Biochemist: The target is N-(5'-phosphoribosyl)anthranilate isomerase from an Actinomycetes bacterium, and the binder is an 89-residue minibinder.
Target sequence: MLASEEFIIKICGITTEADALMCVSQGANAIGFVFAPSIRQMVPGEARDIVKRLPEDVTAVGVFRNEDKIRVIEIAEEVGLTAVQLHGLESVDEIAFLRDFIPTVIKALPAESGELGLFDHSHADFLLLDGENPGSGESHDWGPLGRNYLRTPIVAAGGLTPFNVGQVARSLPVRGVDVSTGVESGPGRKDPELVADFIRAARQGYAERLPSIGNYPQSEEDQ
Starting binder sequence: MDEERVERFLRILEIFLRRRLGGELAESIIEIIKRYPIDDLSEEELKELLEEVAAKLKGSVNEEEAEEIVDKLYEAIVEFRKFLRRERR

A model of the two together, with the target as the first chain:
Amino acid sequence: MLASEEFIIKICGITTEADALMCVSQGANAIGFVFAPSIRQMVPGEARDIVKRLPEDVTAVGVFRNEDKIRVIEIAEEVGLTAVQLHGLESVDEIAFLRDFIPTVIKALPAESGELGLFDHSHADFLLLDGENPGSGESHDWGPLGRNYLRTPIVAAGGLTPFNVGQVARSLPVRGVDVSTGVESGPGRKDPELVADFIRAARQGYAERLPSIGNYPQSEEDQ
Amino acid sequence: MDEERVERFLRILEIFLRRRLGGELAESIIEIIKRYPIDDLSEEELKELLEEVAAKLKGSVNEEEAEEIVDKLYEAIVEFRKFLRRERR
């Protein structure tokens, strides 16, 4: 599912079927469920009931933080997840283990992490980069994306909103965007208008992206 | 409970095997695994299980692929056993 060439629009922290279906109806192609301590934490059985109602072309992503890798696989099988997102201190060895059992493994890192090179050589299918200045679009404001050549596709995350995602999608060599609180009316509840605006801005921004920017970070000397 | 977890883990192993081996051989391997108490294996039983799997793979896949599959099954079963022990504490 996420291995397709489509631009990824992921709405994370889904807690209800109504919000899941609303996000999908508006064009989200990935939905995130949290299985770590959080006000958005889902019970696996409840997430399974939601996932059963999703179209097959929508990816259900389970979000974990420092969870036992067998438990990650158990939850993924129970829920019907085809992707897992590792948002803790998970090692490259844990990614490799999980990748044998889970079709898509996403490793989340701070955008300024000193470990980007390490995880760029891992079995992760995507790196999800949690940035502090997501809306700038300037290569130097996103550090690694402007200074480093990365092979692993990047999903931009952290502080994204309907008002800044368009610039990110237009200006950065990312394969997708991720949002949680930036489209909520309250903790764990998605706002239909904010979701619609987010998806529209992301798709418009991506559609306007210059071909020279591409979908993978490259050094300036390679441009 | 352990019985339900064992059944789920066996399904997970079957999916892994089908991706590597195709349906008939994968079914044969999972039937071998099912004859062992994977939630409570002794070291001797684990060795016997993996030797049976290796024997079943012989001639059906190349030696390098067979070794890789056996190694990954070993790791998965050992990790499953460790996980169950942690849950019981």
Structures and outcomes alike are computed by a model, not measured. The first variant is F83→W. F83 sits on the binder's helix 4 and packs against the target's D68, I70, R71 and E74. Would the binder bind better or worse after this swap?

Structural biologist: Much worse, according to the prediction. With W83 the model settles on no pose it can trust, so there are no new contacts to read. Perhaps the larger ring system is too bulky for this spot, but that is an inference. The template keeps F83.

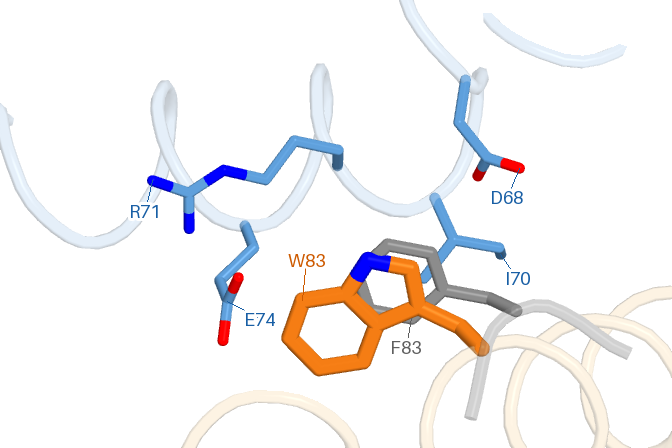
Close-up of F83→W with the target's D68, I70, R71 and E74; the old side chain is gray, the new one orange and the target's residues blue. The close-ups each come from a single predicted structure, whose polar contacts are dashed; the discussion ignores those that don't recur across predictions.

Biochemist: Next is E65→L/E75→R, both on helix 4. E65 has no steady contact with the target, while E75 packs on the target's F97. Would this pair disrupt binding?

Structural biologist: No, it is predicted to enhance binding. R75 still packs on F97 and adds a salt bridge to the target's D93, though it also sits near K69, a like charge. L65 touches nothing on the target. The new salt bridge is a plausible reason for the gain, but the swaps come together, so neither can be credited alone. Both are carried forward.

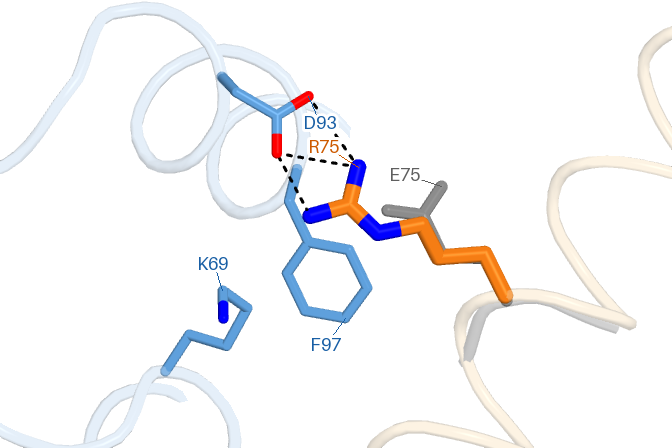
Close-up of E75→R with the target's K69, D93 and F97.

Biochemist: From that template, take R75→E/E79→D. R75 has the contacts you just described. E79, also on helix 4, packs on the target's K69, I70 and F97 and forms a salt bridge with K69. Is the interaction likely to be reinforced?

Structural biologist: No, it is likely to be badly undermined, by the model's reckoning. E75 gives up D93 and pairs with K69 instead, still packing on F97. D79 keeps its salt bridge to K69 and its contact with I70, but loses F97, probably because aspartate is shorter than glutamate. Which swap does the damage is unresolved. The template keeps R75 and E79.

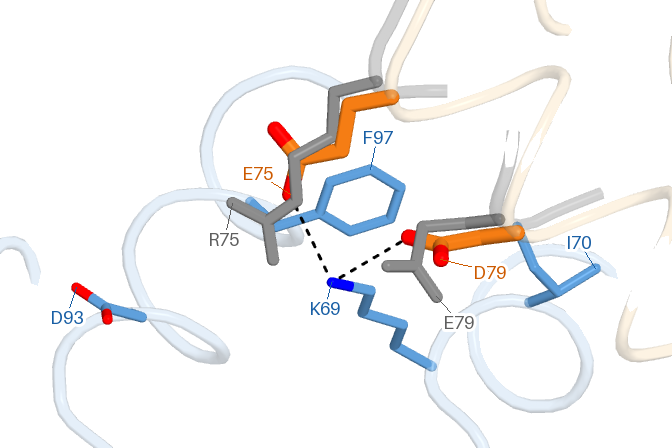
Close-up of R75→E/E79→D with the target's K69, I70, D93 and F97.

Biochemist: Now E79→G alone. E79 is the residue that pairs with the target's K69 and packs on K69, I70 and F97. Is the swap harmful or helpful?

Structural biologist: Harmful, and by a large margin in the prediction. The model finds no reliable pose, so the new contacts can't be read. Glycine has no side chain with which to pair with K69 or cover its neighbors, which likely explains at least part of the loss. E79 stays in the template.

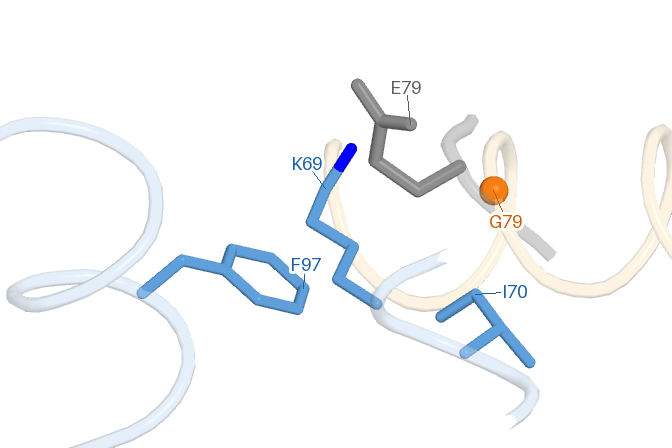
Close-up of E79→G with the target's K69, I70 and F97.

Biochemist: Over to helix 1. Imagine a version that differs from the template only by I15→K. I15 makes no steady contact with the target. How would its affinity compare?

Structural biologist: Higher than the template's, as predicted. K15 forms a salt bridge with the target's E77, where the isoleucine reaches nothing. The likely reason is simple charge pairing: this stretch of the target is acidic, with E74, E77 and E78 close together. K15 joins the template.

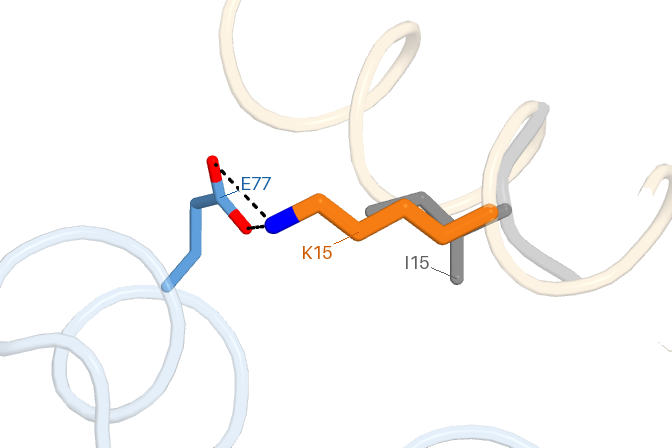
Close-up of I15→K with the target's E77.

Biochemist: Back on helix 4, F80 packs on the target's I70. Would the binder bind better or worse after F80→D?

Structural biologist: Far worse, on the model's evidence. D80 ends up near the target's D68, another negative charge, and the whole pose shifts. R5 trades its salt bridge with the target's E74 for one with D68, R8 now pairs with E74, and F9 packs on I70. Those gains don't rescue the variant. Probably a charged side chain is a poor replacement for a greasy one beside I70, and the like charge adds to the problem. The template keeps F80.

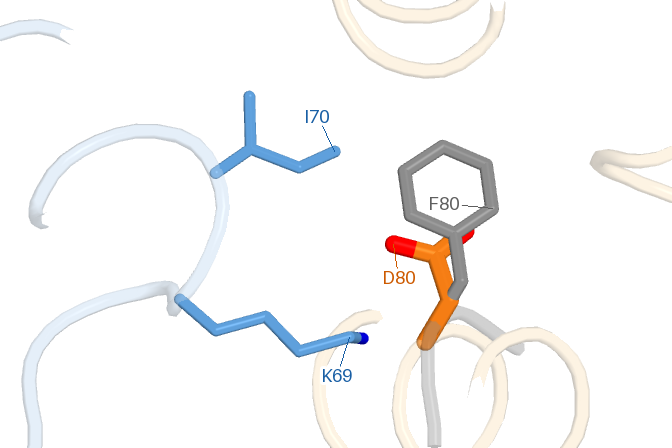
Close-up of F80→D with the target's K69 and I70, the old binder laid onto the new pose.

Biochemist: F16→G/R19→K changes two helix 1 positions. F16 packs on the target's D100 and F101, and the side chain of R19 hydrogen-bonds to the backbone of D100. Would the pair disrupt binding?

Structural biologist: Yes, the model predicts severe disruption. Neither G16 nor K19 makes a steady contact, and R75, away on helix 4, loses its contacts with K69, D93 and F97 as well. Glycine removes the aromatic surface that covers F101, a likely contributor. Lysine keeps the positive charge but not the hydrogen bond. The two effects can't be separated here, so F16 and R19 both stay.

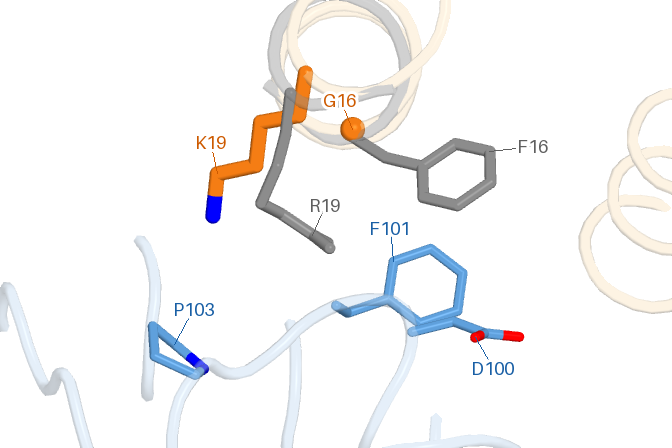
Close-up of F16→G/R19→K with the target's D100, F101 and P103.

Biochemist: E79→G comes up again, this time with K15 in the template. E79 still packs on the target's K69, I70 and F97 and pairs with K69. Is the interaction likely to be reinforced now?

Structural biologist: No, it is again likely to be strongly undermined, according to the prediction. This time there is a pose to inspect, and G79 has no steady contact in it. R75 loses its salt bridge to D93 and F83 no longer packs on D68, while R8 gains a salt bridge to E74. The missing acidic side chain remains the likeliest cause. E79 stays.

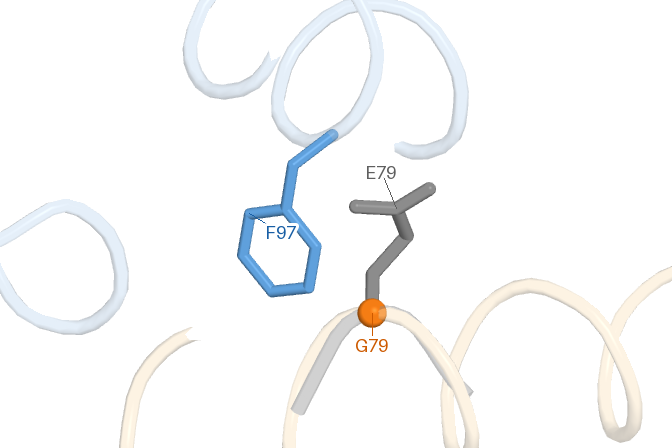
Close-up of E79→G with the target's F97, the old binder laid onto the new pose.

Biochemist: L10→H/A76→F comes next. L10, on helix 1, has no steady target contact. A76, on helix 4, packs on the target's F97 and F101. Harmful or helpful?

Structural biologist: Helpful, the model predicts. F76 packs on I70 and F101, while H10 touches nothing on the target. Elsewhere, R8 gains a salt bridge to E74, F9 now packs on I70 and E74, and F83 lets go of E74. A large aromatic side chain suits a greasy patch, so F76 is the more plausible contributor, but this variant doesn't isolate it. Both swaps enter the template.

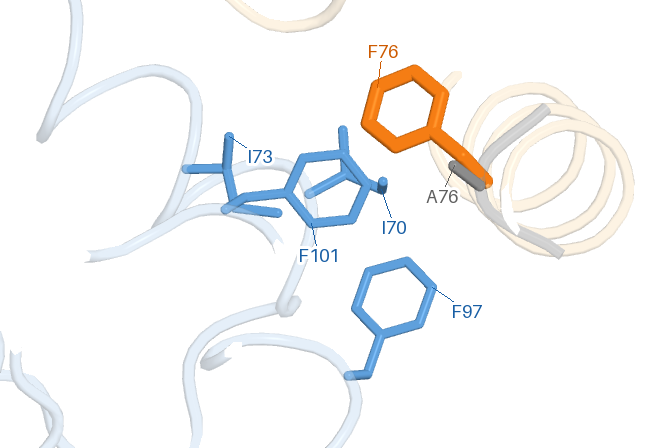
Close-up of A76→F with the target's I70, I73, F97 and F101.

Biochemist: Imagine a version that differs from this template only by R5→T/F83→K. R5, on helix 1, forms a salt bridge with the target's E74 and lies near R71. F83 now packs on D68, I70 and R71. How would its affinity compare?

Structural biologist: Much lower than the template's, by prediction. T5 touches nothing steadily. K83 still packs on I70 and R71 and even picks up a salt bridge to E74, but it loses D68. That new pairing evidently doesn't make up for the rest. One possible reason is that a charged side chain fits poorly where a greasy one covers I70, though losing R5 may matter just as much. The template is unchanged.

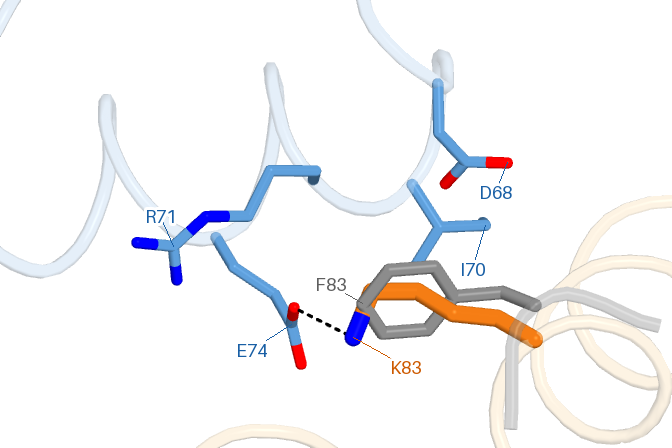
Close-up of F83→K with the target's D68, I70, R71 and E74.

Biochemist: F9 on helix 1 packs on the target's I70 and E74. Would the binder bind better or worse after F9→K?

Structural biologist: Worse, apparently, in the model's view. K9 makes no steady contact. R8 gains a salt bridge to the target's E78 and F80 now packs on E74, but R19 stops packing on F101. The likely cost is the greasy contact with I70, which lysine doesn't replace. F9 stays.

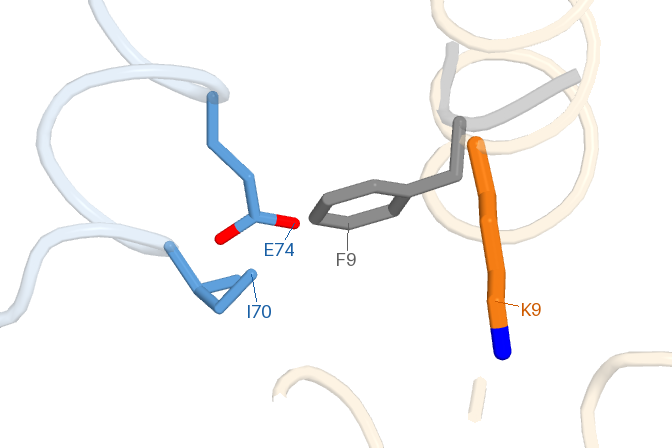
Close-up of F9→K with the target's I70 and E74.

Biochemist: E52→Q/F83→L pairs a helix 3 position that has no steady target contact with F83, which packs on the target's D68, I70 and R71. Would it disrupt binding?

Structural biologist: No, predicted binding looks undisturbed. L83 packs on the same three residues, and Q52 touches nothing on the target. F9 does lose its contacts with I70 and E74, while R8 and I12 now pack on E74. Leucine is smaller than phenylalanine but still greasy, which probably explains why it is tolerated. With no clear gain, the template stays as it is.

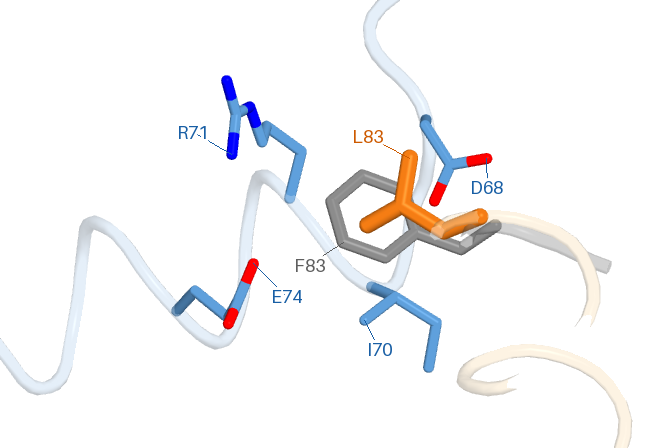
Close-up of F83→L with the target's D68, I70, R71 and E74.

Biochemist: K72→T/E79→G, both on helix 4. K72 packs on the target's D100 and forms a salt bridge with it. E79 has its usual contacts with K69, I70 and F97. Is the interaction likely to be reinforced?

Structural biologist: No, the prediction has it heavily undermined. T72 packs on F101 but loses the pairing with D100, G79 only grazes I70, and the pose shifts. R20 also loses its hydrogen bond to the backbone of D100. Glycine at 79 has been costly on its own, so it probably accounts for much of this, but the share owed to K72→T is unknown. Neither swap is kept.

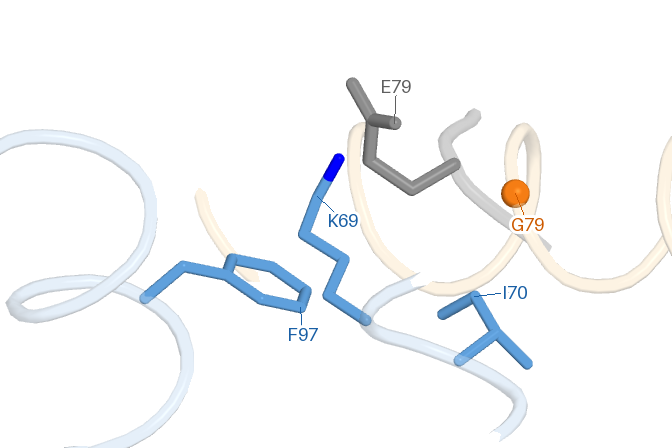
Close-up of E79→G with the target's K69, I70 and F97.

Biochemist: S42→T/K72→V keeps E79 in place. S42 lies in a loop with no steady target contact, and K72 has the D100 salt bridge. Harmful or helpful?

Structural biologist: Neither, apparently; the model expects similar binding. V72 packs on the target's D100 and F101 without the salt bridge, and T42 touches nothing. R20 loses both its salt bridge and its hydrogen bond to D100, and E68 comes near that same acid. Those losses suggest a penalty that the prediction doesn't show. Perhaps valine's greasy contact with F101 compensates. The template keeps S42 and K72.

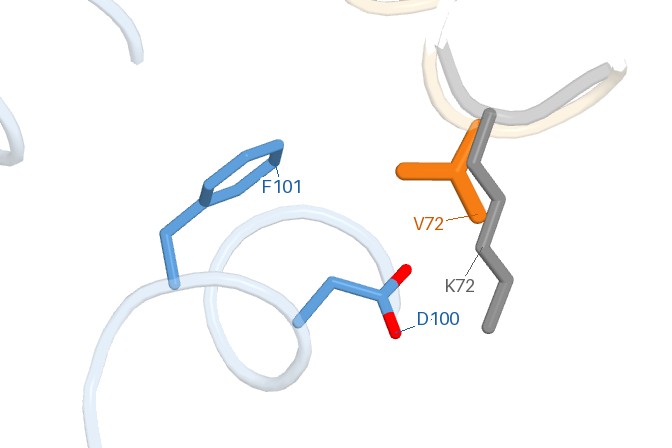
Close-up of K72→V with the target's D100 and F101.

Biochemist: Imagine a version that differs from the template only by F76→A/F83→L. F76 packs on the target's I70 and F101, and F83 on D68, I70 and R71. How would its affinity compare?

Structural biologist: Lower than the template's, as modelled. L83 keeps all three of its contacts, but A76 just brushes I70, F97 and F101. F9 also lets go of I70 and E74, and R8 loses its salt bridge to E74. Since L83 held level alongside E52→Q, the shrunken side chain at 76 is the likelier cause. Both phenylalanines stay.

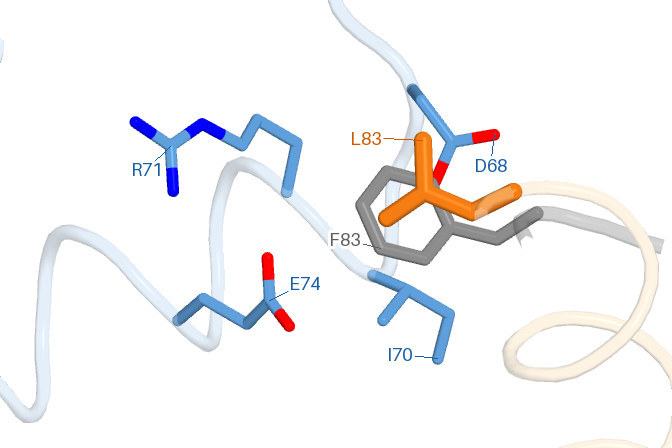
Close-up of F83→L with the target's D68, I70, R71 and E74.

Biochemist: E79→G by itself once more, now with F76 in the template. E79 still pairs with the target's K69 and packs on K69, I70 and F97. Better or worse?

Structural biologist: Far worse, the model predicts. G79 has only a faint contact with I70. F76 now packs on F97, but F83 loses I70 and R20 loses its hydrogen bond to D100. The added aromatic evidently doesn't replace what glutamate provides. E79 stays.

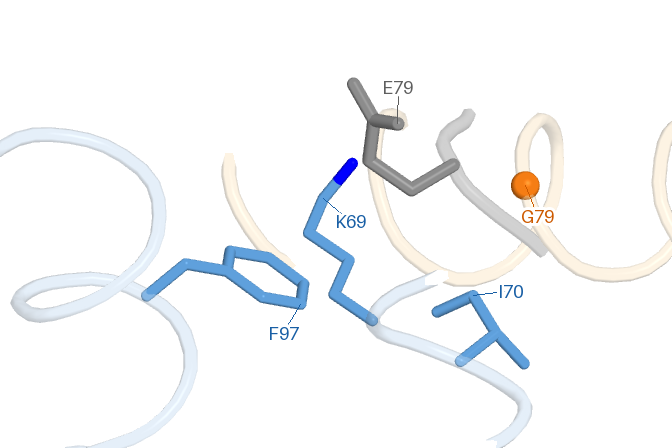
Close-up of E79→G with the target's K69, I70 and F97.

Biochemist: And F83→L alone, with F83 packing on the target's D68, I70 and R71. Would it disrupt binding?

Structural biologist: No, binding is predicted to be about the same. L83 packs on the same three residues. F9 loses I70 and E74, while R8 and I12 pack on E74. This isolates the swap and supports the idea that a greasy side chain of moderate size is enough here. The template keeps F83.

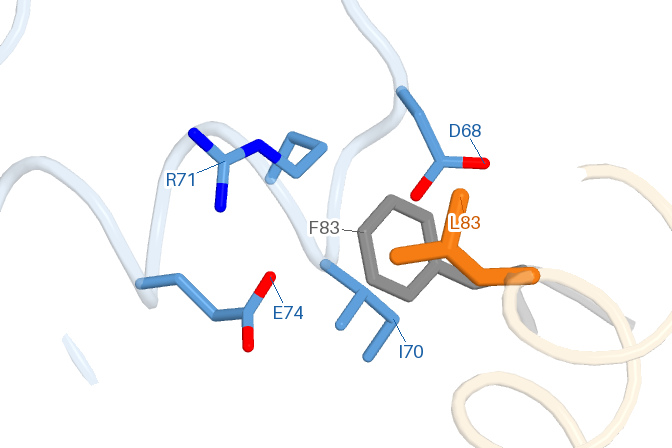
Close-up of F83→L with the target's D68, I70, R71 and E74.

Biochemist: Last, F83→L/R89→Q. R89 is in the loop at the binder's end, with no steady target contact. F83 is as before. Is the interaction likely to be reinforced?

Structural biologist: No, it is likely left as is, on the model's estimate. L83 again keeps D68, I70 and R71, and Q89 touches nothing, which fits the lack of change. The template stands.

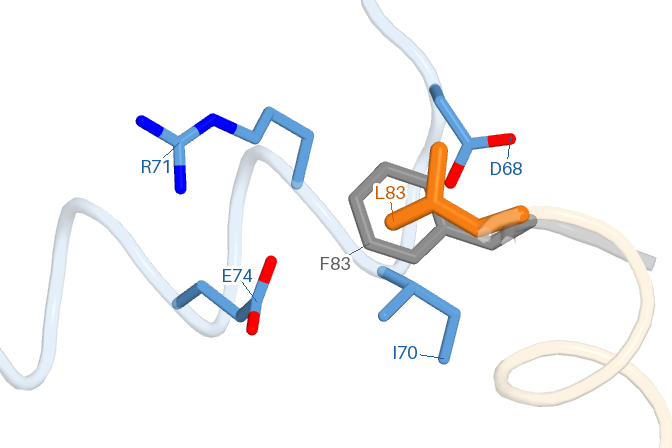
Close-up of F83→L with the target's D68, I70, R71 and E74.

Biochemist: So which design comes out best overall?

Structural biologist: The template carrying E65→L/E75→R, I15→K and L10→H/A76→F. It is predicted to bind far better than the starting design.
Final binder sequence: MDEERVERFHRILEKFLRRRLGGELAESIIEIIKRYPIDDLSEEELKELLEEVAAKLKGSVNEELAEEIVDKLYRFIVEFRKFLRRERR

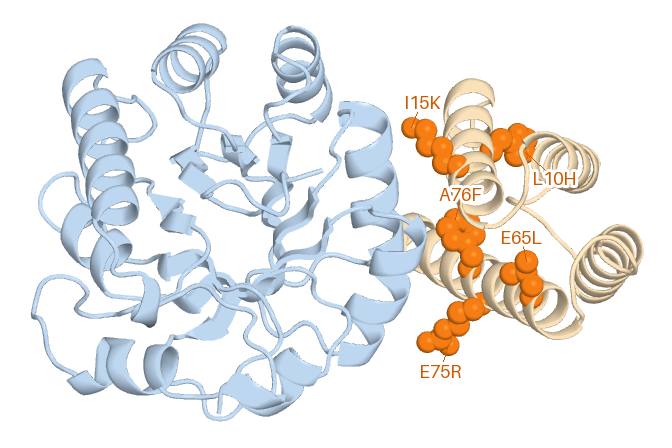
The whole final complex, with the target in pale blue, the binder in pale orange and the side chains that differ from the start as orange spheres.

Biochemist: What does this target want from a binder?

Structural biologist: The predictions favor two helices with distinct jobs. On helix 4, E79 matters most clearly: glycine there is very costly in every template tried, so keep an acid that reaches K69 and also covers I70 and F97. Aspartate looks risky, though it was tried only alongside another swap. Position 83 wants a greasy side chain; phenylalanine and leucine look equivalent, tryptophan fails, and lysine fails in company with R5→T. Keep F80 greasy beside I70, and keep a large aromatic at 76 near I70 and F101.

On helix 1, basic side chains suit the acidic patch of E74, E77 and E78. K15 is the clearest case, with R5, R8 and R11 in similar roles. F9 should not become lysine, although its own contacts can fade without a predicted cost. F16 and R19 appear to anchor D100 and F101, but they were only tested together. Position 72 is more forgiving: valine can stand in for lysine. The gain that came with R75 may reflect pairing with D93, but that remains tentative.

Above all, avoid stripping the side chain from 79, or putting a negative charge at 80, near D68.